Researcher: The target is a putative bacterial endonuclease, and the binder is a nanobody. The site spans the target's strands, neighbouring loops and a helical stretch near its C-terminus.

The target sequence is: MPSSEWFLYLIRCSGGQLYTGITTDVERRFSEHKSGKGAKFLRGKGPLELVFQQQVGDRSAASRTEVRVKKMSKSDKEKMIISGTIKPAQT

The starting nanobody is: EVQLVESGGGLVQPGGSLRLSCAASGFTSDDNHMSWVRQAPGKGLEWVATINLSTGSADYVDSVKGRFTISRDNAKKSLYLQMNSLRAEDTAVYYCAKYSSSKTPGGYRGQGTLVTVSS

Predicted starting complex, target first:
């Protein structure tokens, strides 16, 4: 993928916790998390499930989207997972 | 292919109980979690509960904690939601949902079953 193609993704831990991340390569990053080479928060919380991914634009757009999604309630993240799309920001 | 069929909805008085069922098929061995979601008339989807199919560990939206219990029977490939102490605000179409796959992130949900809580 070109370097301007960033994705937002969510991972569900075995205990039900949701982790938000951004990356240019979701498959590679998820594999790193599963093997324990990724985020410290996810270590020891497997099996991990990739439950959401969406292309969100360049790195700047991805970073803004990540901040917004990390502020969402658990209930809103679950709704996002079910609908399969990130809601646009409210004005 | 994943197929989800909800049942057990109906009309019930406040304070009453219902048990919803979800017949689930087409799952793979990699699928670890299932959920109940609901949609009240004229409102958006609300997450209700999620269960880990392997461990039985469950999580709930705050408004239903202590009143609803999600459970599963892996041998019957069934998901349940026991709803006690029902309130008018629990009126909604209830869906079982699956949104985890290592191959296809995103979700499936059935056609739903209506629960009406009214005196």
């Amino acid at each position: 993928m070109p370097s301007s193609e960033w994705f937002l993704y969510l991972i569900r831990c075995s205990g039900g916790q949701l982790y938000t991340g951004i990356t240019t390569d979701v498959e590679r990053r998820f594999s790193e998390h599963k093997s324990g080479k990724g985020a410290k928060f996810l270590r020891g919380k497997g099996p991990l499930e990739l439950v959401f991914q969406q292309q969100v634009g360049d790195r700047s757009a991805a970073s803004r989207t990540e901040v917004r999604v990390k502020k969402m309630s658990k209930s809103d993240k679950e709704k996002m997972i079910i609908s399969g799309t990130i809601k646009p920001a409210q004005t | 292919e994943v197929q989800l069929v909800e049942s057990g909805g109906g009309l019930v008085q406040p304070g009453g109980s219902l048990r919803l069922s979800c017949a689930a098929s087409g799952f793979t061995s990699d699928d670890n979690h299932m959920s109940w979601v609901r949609q009240a008339p004229g409102k958006g989807l609300e997450w209700v509960a999620t269960i880990n199919l392997s461990t039985g560990s469950a999580d709930y939206v705050d408004s239903v904690k202590g009143r609803f219990t999600i459970s599963r029977d892996n041998a019957k490939k069934s998901l349940y939601l026991q709803m006690n102490s029902l309130r008018a605000e629990d009126t909604a179409v209830y869906y079982c949902a699956k949104y985890s796959s290592s191959k296809t992130p995103g979700g499936y949900r059935g056609q739903g079953t209506l629960v009406t809580v009214s005196s």

How do they meet?

Modeller: All structures and outcomes here come from computation, with nothing measured experimentally. Numbering runs sequentially along each chain, without an antibody scheme. The binder's His33, in CDR1, rests against target Arg12 and Ser14 and hydrogen bonds to Glu49. In CDR2, Asn52 hydrogen bonds to the target's Ser14 backbone, and Asp59 pairs with its Lys74. Framework Val37 and Trp47, with Tyr99 of CDR3, lie against the helical stretch.

Researcher: The first mutant changes the binder's tyrosine 99 to alanine and serine 101 to alanine, both in CDR3. Tyr99 leans on target Ile81 and Ile82, while Ser101 grazes Leu50. What happens?

Modeller: The modelled interaction gets stronger, and this becomes the current lead. Ala99 meets target Val51, and Ala101 sits against Leu50, Val51 and Phe52. Small nonpolar side chains may let the loop settle onto this hydrophobic strand, though neither edit can be credited alone.

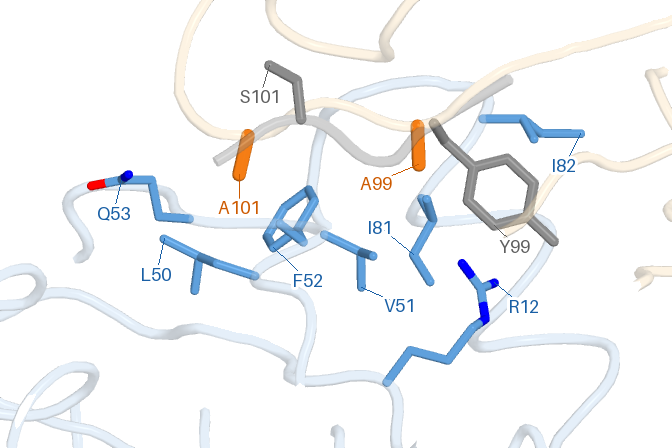
Tyrosine 99 to alanine and serine 101 to alanine, with old side chains gray, new ones orange, and target residues including Leu50, Val51 and Ile81 blue. Throughout, dashed lines are the polar contacts of just the one model drawn; a bond that most other predictions lack is treated as absent in the text.

Researcher: What about threonine 50 to glutamine in CDR2, with glycine 106 to serine in CDR3? Thr50 rests on target Arg12, and Gly106 skims target Ile81 through Gly84.

Modeller: Predicted binding is greatly reduced, so both are dropped. No reliable pose emerges from which to read contacts. Both residues grow, so crowding is one possibility.

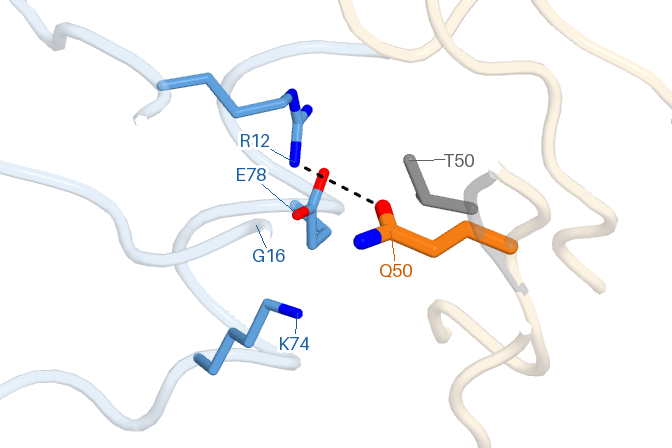
Threonine 50 to glutamine, with target Arg12, Gly16, Lys74 and Glu78.

Researcher: And aspartate 30 to glutamate in CDR1, with aspartate 59 to serine? Asp30 only brushes target Glu49, while Asp59 makes a salt bridge with target Lys74.

Modeller: Predicted binding is essentially unchanged, and the current lead stays. Glu30 has no lasting contact, and Ser59 hardly reaches Lys74. The salt bridge seems dispensable, perhaps because water competes well for those charges.

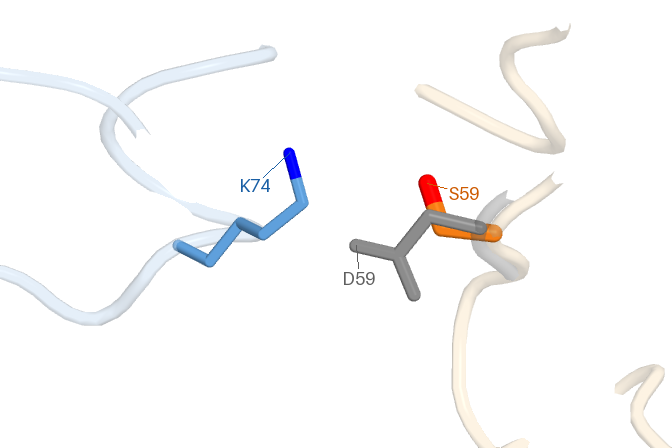
Aspartate 59 to serine, with target Lys74.

Researcher: Next come serine 57 to tyrosine in CDR2 and alanine 99 to aspartate. Ser57 grazes target Gly15, and Ala99 contacts target Val51.

Modeller: The pair is predicted to weaken binding and is not kept. Tyr57 lies on Gly15 and hydrogen bonds to its backbone. Asp99 touches target Ile81 and forms a salt bridge with Arg12, but sits near the negative Glu49. Binder Trp47 gains target Lys74, while binder His33 loses its Ser14 contacts and its backbone bond to Glu49. Repulsion and the disturbance to His33 may outweigh the gains.

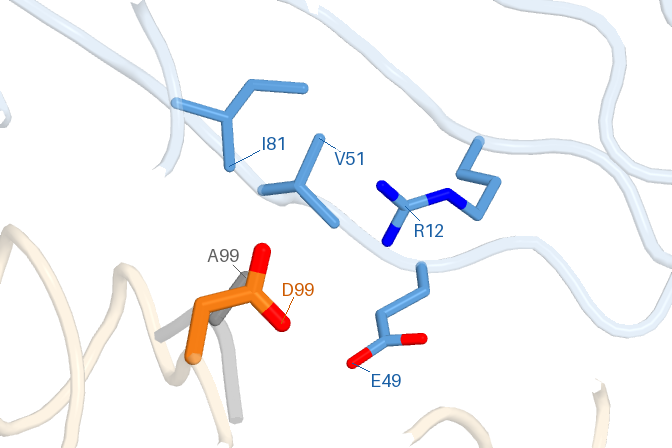
Alanine 99 to aspartate, with target Arg12, Glu49, Val51 and Ile81.

Researcher: How about aspartate 30 to asparagine, aspartate 31 to lysine and threonine 50 to tyrosine? Asp30 brushes target Glu49, Asp31 puts a like charge near it, and Thr50 contacts target Arg12.

Modeller: The modelled interaction gets much weaker, and the mutant is discarded. Its placement is too uncertain to assign contacts. Lysine might be expected to suit Glu49, which casts suspicion on the bulky Tyr50, but the edits cannot be separated.

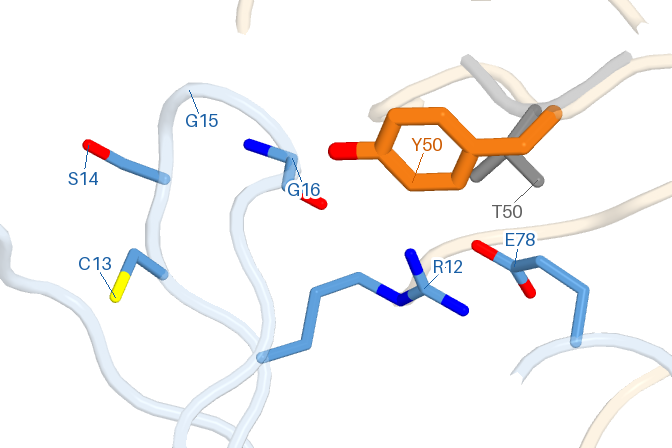
Threonine 50 to tyrosine, with target Arg12 through Gly16 and Glu78.

Researcher: What of alanine 101 to leucine with glycine 106 to leucine? Ala101 sits on target Leu50, Val51 and Phe52, and Gly106 skims the end of the target's helix.

Modeller: These are predicted to weaken binding sharply, so neither stays. There is no dependable pose. Leucine suits a hydrophobic surface chemically, but CDR3 may lie too close to accommodate it.

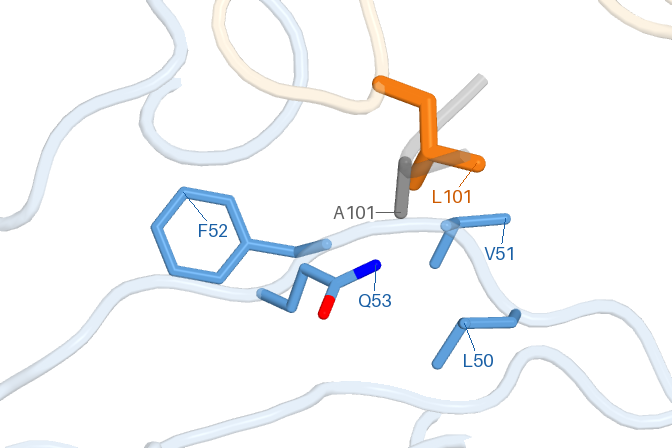
Alanine 101 to leucine, with target Leu50 through Gln53.

Researcher: And serine 29 to glutamate? This CDR1 serine has no consistent contact with the target.

Modeller: Predicted binding is about the same, and the edit is left out. Glu29 finds no partner either, which probably explains the lack of effect.

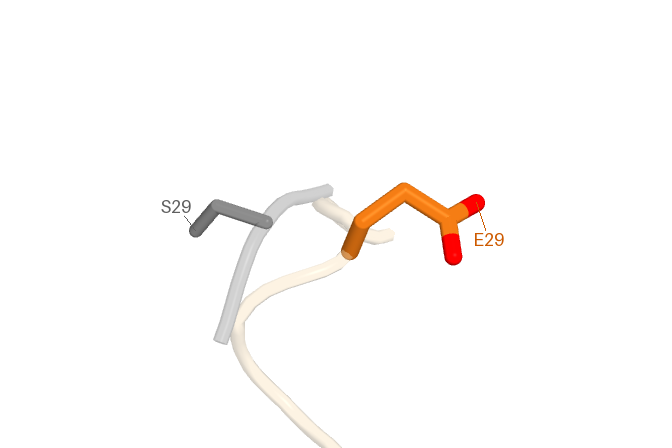
Serine 29 to glutamate, with no target residue near enough to draw.

Researcher: Take histidine 33 to glutamine with alanine 99 to proline. His33 lies against target Arg12, Ser14 and Glu49, hydrogen bonding to the latter two, and Ala99 touches target Val51.

Modeller: Predicted binding is strongly reduced, and the current lead stands. Gln33 contacts and hydrogen bonds to Arg12 but loses Ser14 and Glu49. Pro99 keeps Val51 and adds target Ile81. Losing the histidine's network looks the likelier cause, though this pair alone cannot establish that.

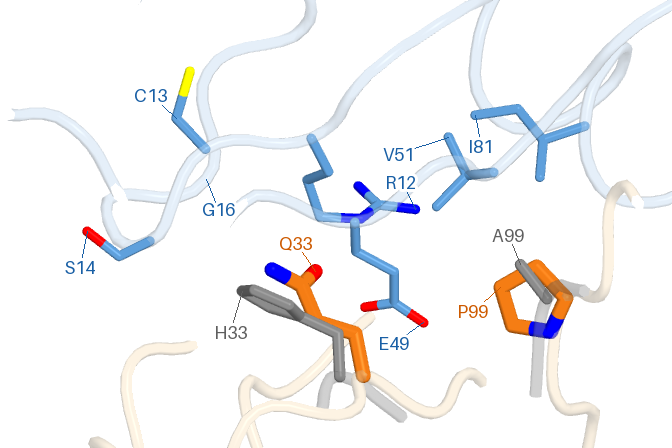
Histidine 33 to glutamine and alanine 99 to proline, with target residues including Arg12, Ser14, Glu49 and Val51.

Researcher: What does aspartate 59 to tyrosine do alone, replacing the salt bridge partner of target Lys74?

Modeller: The modelled interaction gets weaker, so Asp59 stays. Tyr59 lies against target Gly16 and Lys74 and hydrogen bonds to the Gly15 backbone. Those contacts do not explain the decline. Since serine is tolerated here, the ring's bulk is a more plausible cause than the missing charge.

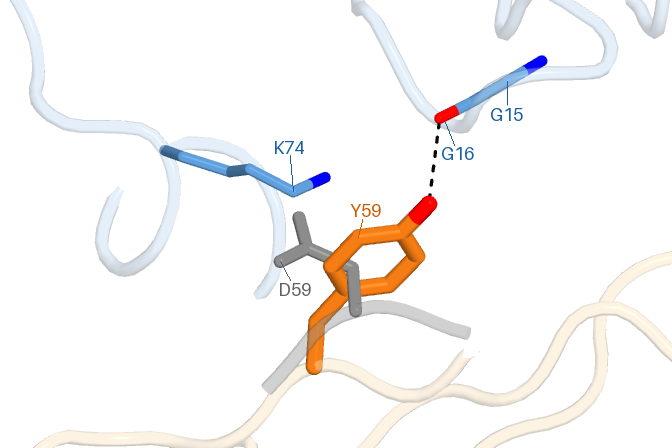
Aspartate 59 to tyrosine, with target Gly15, Gly16 and Lys74.

Researcher: And alanine 99 to proline by itself, at the contact with target Val51?

Modeller: Predicted binding is practically unchanged, and alanine is retained. Pro99 touches target Val51 and Ile81, so a compact ring apparently fits. That points to Gln33 as the main liability in the earlier pair.

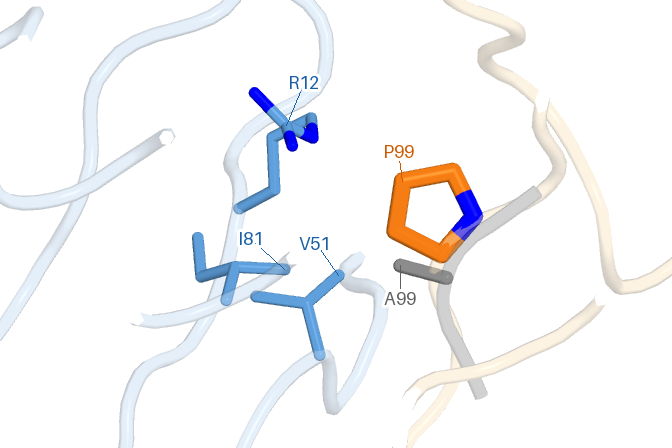
Alanine 99 to proline, with target Arg12, Val51 and Ile81.

Researcher: Now aspartate 31 to serine, asparagine 32 to leucine and aspartate 59 to asparagine. Asp31 sits near target Glu49, Asn32 bonds to that glutamate through its backbone, and Asp59 pairs with target Lys74.

Modeller: Together they are predicted to strengthen binding, and all three enter the current lead. Ser31 has no steady partner, Leu32 rests on Glu49, and Asn59 lies against Lys74, as does binder Trp47. Binder His33 loses its backbone bond to Glu49. Relieving repulsion near Glu49 while adding nonpolar contact may account for the gain, but no edit is isolated.

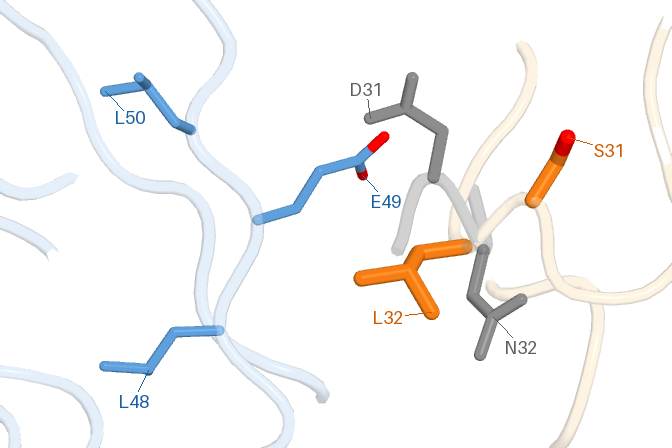
Asparagine 32 to leucine and aspartate 31 to serine, with target Leu48, Glu49 and Leu50.

Researcher: What about threonine 50 to arginine with alanine 99 to tryptophan? The old residues touch target Arg12 and Val51, respectively.

Modeller: The modelled interaction gets far weaker, and both are rejected. Arg50 forms a salt bridge with target Glu78 and bonds to the Gly16 backbone, but brings positive charge near Arg12 and Lys74. Trp99 lies on target Ile81 and Ile82, bonding to the Ile81 backbone. Binder Trp47 loses target Ser75, and binder Asn59 loses Lys74. Repulsion and bulk could both contribute.

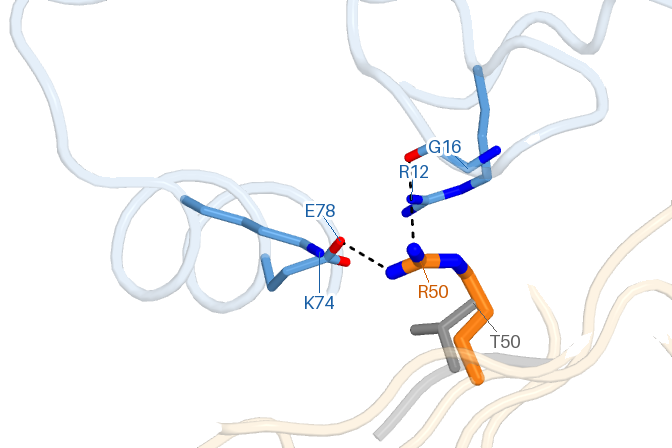
Threonine 50 to arginine, with target Arg12, Gly16, Lys74 and Glu78.

Researcher: And threonine 104 to serine, at a CDR3 position without a regular target contact?

Modeller: Predicted binding is effectively unchanged, so Thr104 remains. Serine makes no lasting contact either, suggesting that the lost methyl group matters little.

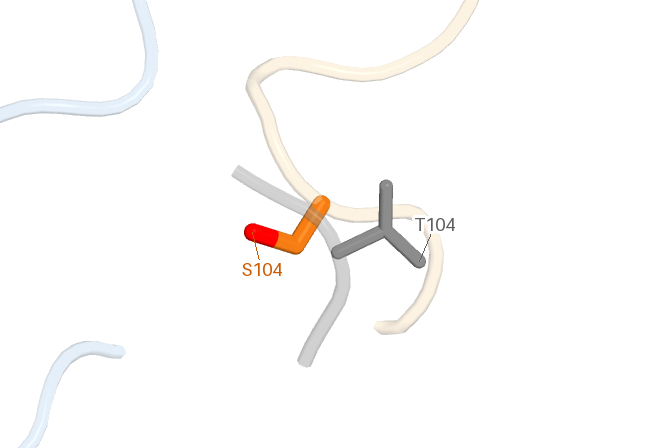
Threonine 104 to serine, with no target residue close enough to show.

Researcher: Consider leucine 32 to tyrosine, histidine 33 to glutamate and asparagine 52 to threonine. Leu32 touches target Glu49, His33 engages target Arg12, Ser14 and Glu49, and Asn52 bonds to the Ser14 backbone.

Modeller: Predicted binding is reduced by a wide margin, and none is kept. The binder shifts, and its Ala99 leaves target Val51. Tyr32 still touches Glu49, but Thr52 loses the Ser14 bond. Glu33 gains a salt bridge with Arg12 while approaching the target's negative Glu49 and Glu78. An acid probably suits this mixed patch poorly, although the other edits may share the blame.

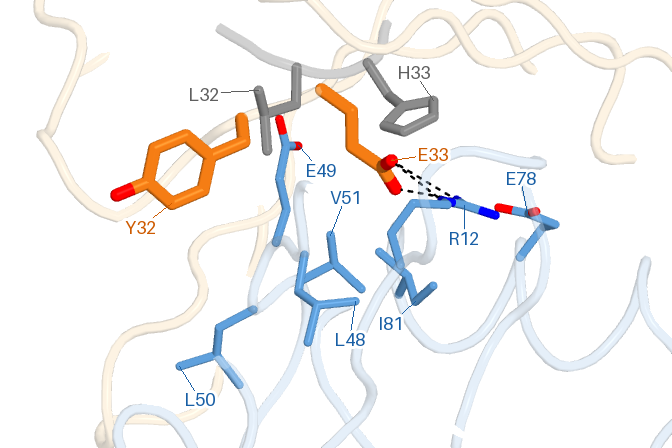
Histidine 33 to glutamate and leucine 32 to tyrosine, with target residues including Arg12, Glu49 and Glu78.

Researcher: How does alanine 99 to tryptophan fare alone, where alanine meets target Val51?

Modeller: It is predicted to weaken binding greatly, so alanine stays. Trp99 contacts target Leu50, Val51 and Ile81 and bonds to the Val51 backbone. Other contacts appear too, but binder His33 no longer rests on target Ser14. The large ring may prop the surfaces apart despite touching more residues.

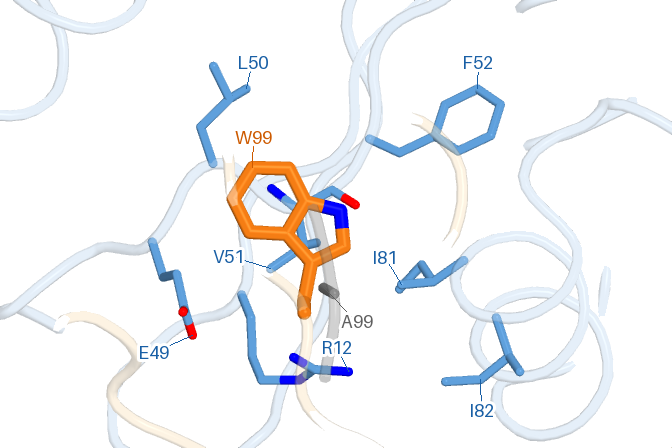
Alanine 99 to tryptophan, with target residues including Leu50, Val51 and Ile81.

Researcher: Next are asparagine 59 to serine, alanine 101 to leucine and glycine 106 to alanine. Asn59 touches target Lys74, Ala101 sits on target Leu50 and Val51, and Gly106 grazes target Ile81, Ile82 and Gly84.

Modeller: The modelled interaction gets much weaker, leaving the current lead in place. Ser59 scarcely reaches Lys74, Leu101 keeps only Leu50, and Ala106 meets target Ser83. Both mutants that enlarge positions 101 and 106 together fare badly, suggesting limited room at one or both.

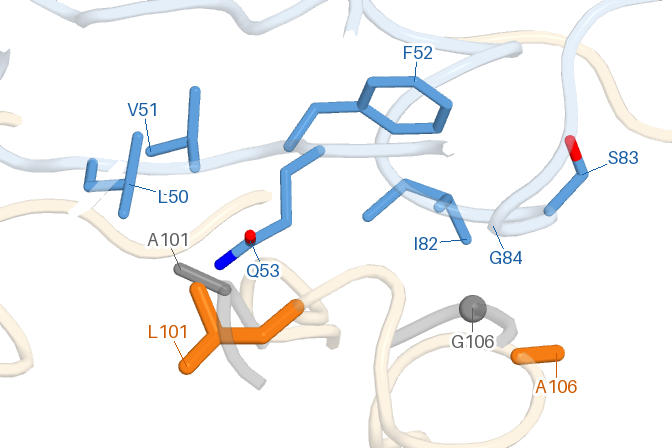
Alanine 101 to leucine and glycine 106 to alanine, with target Leu50 through Gln53 and Ile82 through Gly84.

Researcher: What about serine 100 to asparagine in CDR3? Ser100 just brushes target Val51.

Modeller: Predicted binding is improved, and Asn100 joins the current lead. It still only brushes Val51, while binder Pro105 gains contact with target Gly84. Its own contacts do not explain the gain, which may come indirectly from the loop's shape.

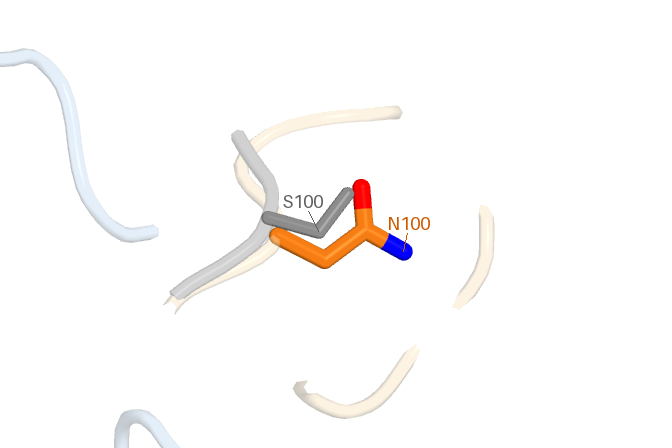
Serine 100 to asparagine, with no target residue near enough to draw.

Researcher: And histidine 33 to lysine with glycine 107 to isoleucine? His33 engages target Arg12, Ser14 and Glu49, while Gly107 in CDR3 shares a backbone hydrogen bond with target Ile82.

Modeller: Predicted binding is severely reduced, and both are dropped. Lys33 forms a salt bridge with Glu49 but loses Arg12 and Ser14. Ile107 meets target Ser83, without the Ile82 bond. The pose shifts, bringing binder Leu45 onto target Glu78 and Lys79 and taking binder Trp47 off target Lys74 and Ser75. Either edit could be removing an anchor.

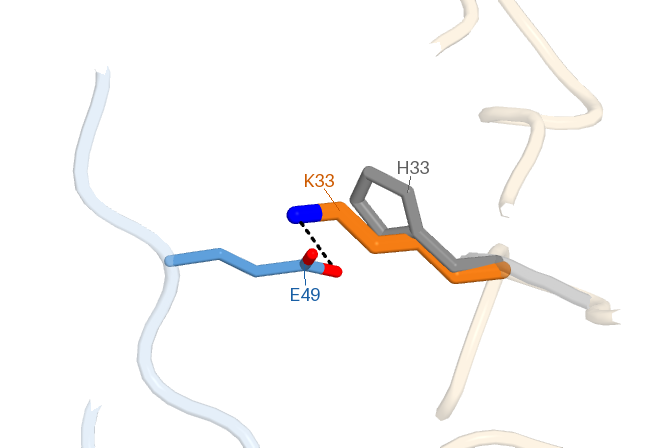
Histidine 33 to lysine beside target Glu49, with the old binder laid onto the new pose.

Researcher: What does serine 29 to glutamate do in the current lead? Ser29 still has no steady target partner.

Modeller: This time the modelled interaction gets weaker, and serine stays. Glu29 has no steady partner either, yet target Ile82 loses its contacts with binder Leu45, Ala97 and Gly107. Nothing at position 29 explains those losses, and the edit's earlier neutrality argues against a general rule.

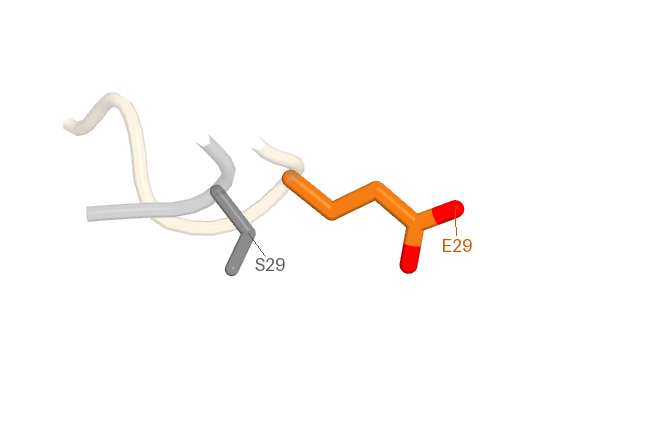
Serine 29 to glutamate, with no target residue within drawing range.

Researcher: Which design is best overall?

Modeller: It carries Ser31, Leu32, Asn59, Ala99, Asn100 and Ala101, and its predicted binding is greatly improved over the start, with a confidently modelled interface.

Its sequence is: EVQLVESGGGLVQPGGSLRLSCAASGFTSDSLHMSWVRQAPGKGLEWVATINLSTGSANYVDSVKGRFTISRDNAKKSLYLQMNSLRAEDTAVYYCAKANASKTPGGYRGQGTLVTVSS

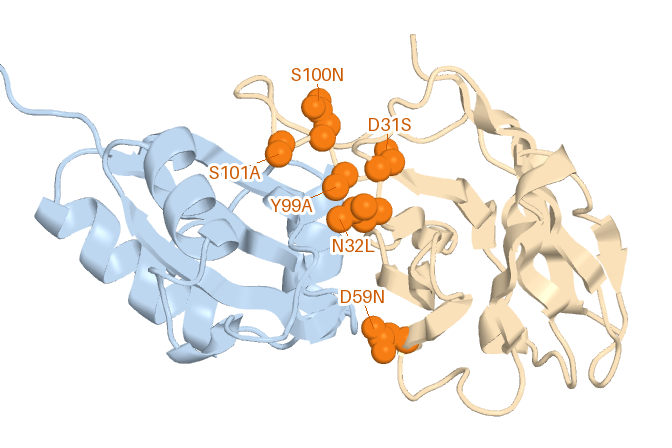
The final complex, with the target pale blue, the binder pale orange and side chains that differ from the start as orange spheres.

Researcher: What does this target want from a binder?

Modeller: The predictions favor histidine at binder position 33, spanning target Arg12, Ser14 and Glu49, supported by the binder's Thr50 and Asn52. Every mutant replacing His33 or enlarging Thr50 fares far worse, though always alongside other edits. Near target Glu49, they favor uncharged residues such as Ser31 and Leu32. Facing target Lys74, position 59 suits a modest polar side chain and needs no charge.

In CDR3 they favor compact nonpolar residues at 99 and 101 against target Leu50 and Val51, asparagine at 100, and retaining the glycines at 106 and 107. Binder Lys103 adds contact with target Phe7 and Gln53, while binder Leu45, Trp47 and Ala97 offer nonpolar surface to the helix. The predictions argue against large rings at 59 and 99, and against charges that gain a salt bridge while landing beside a like charge.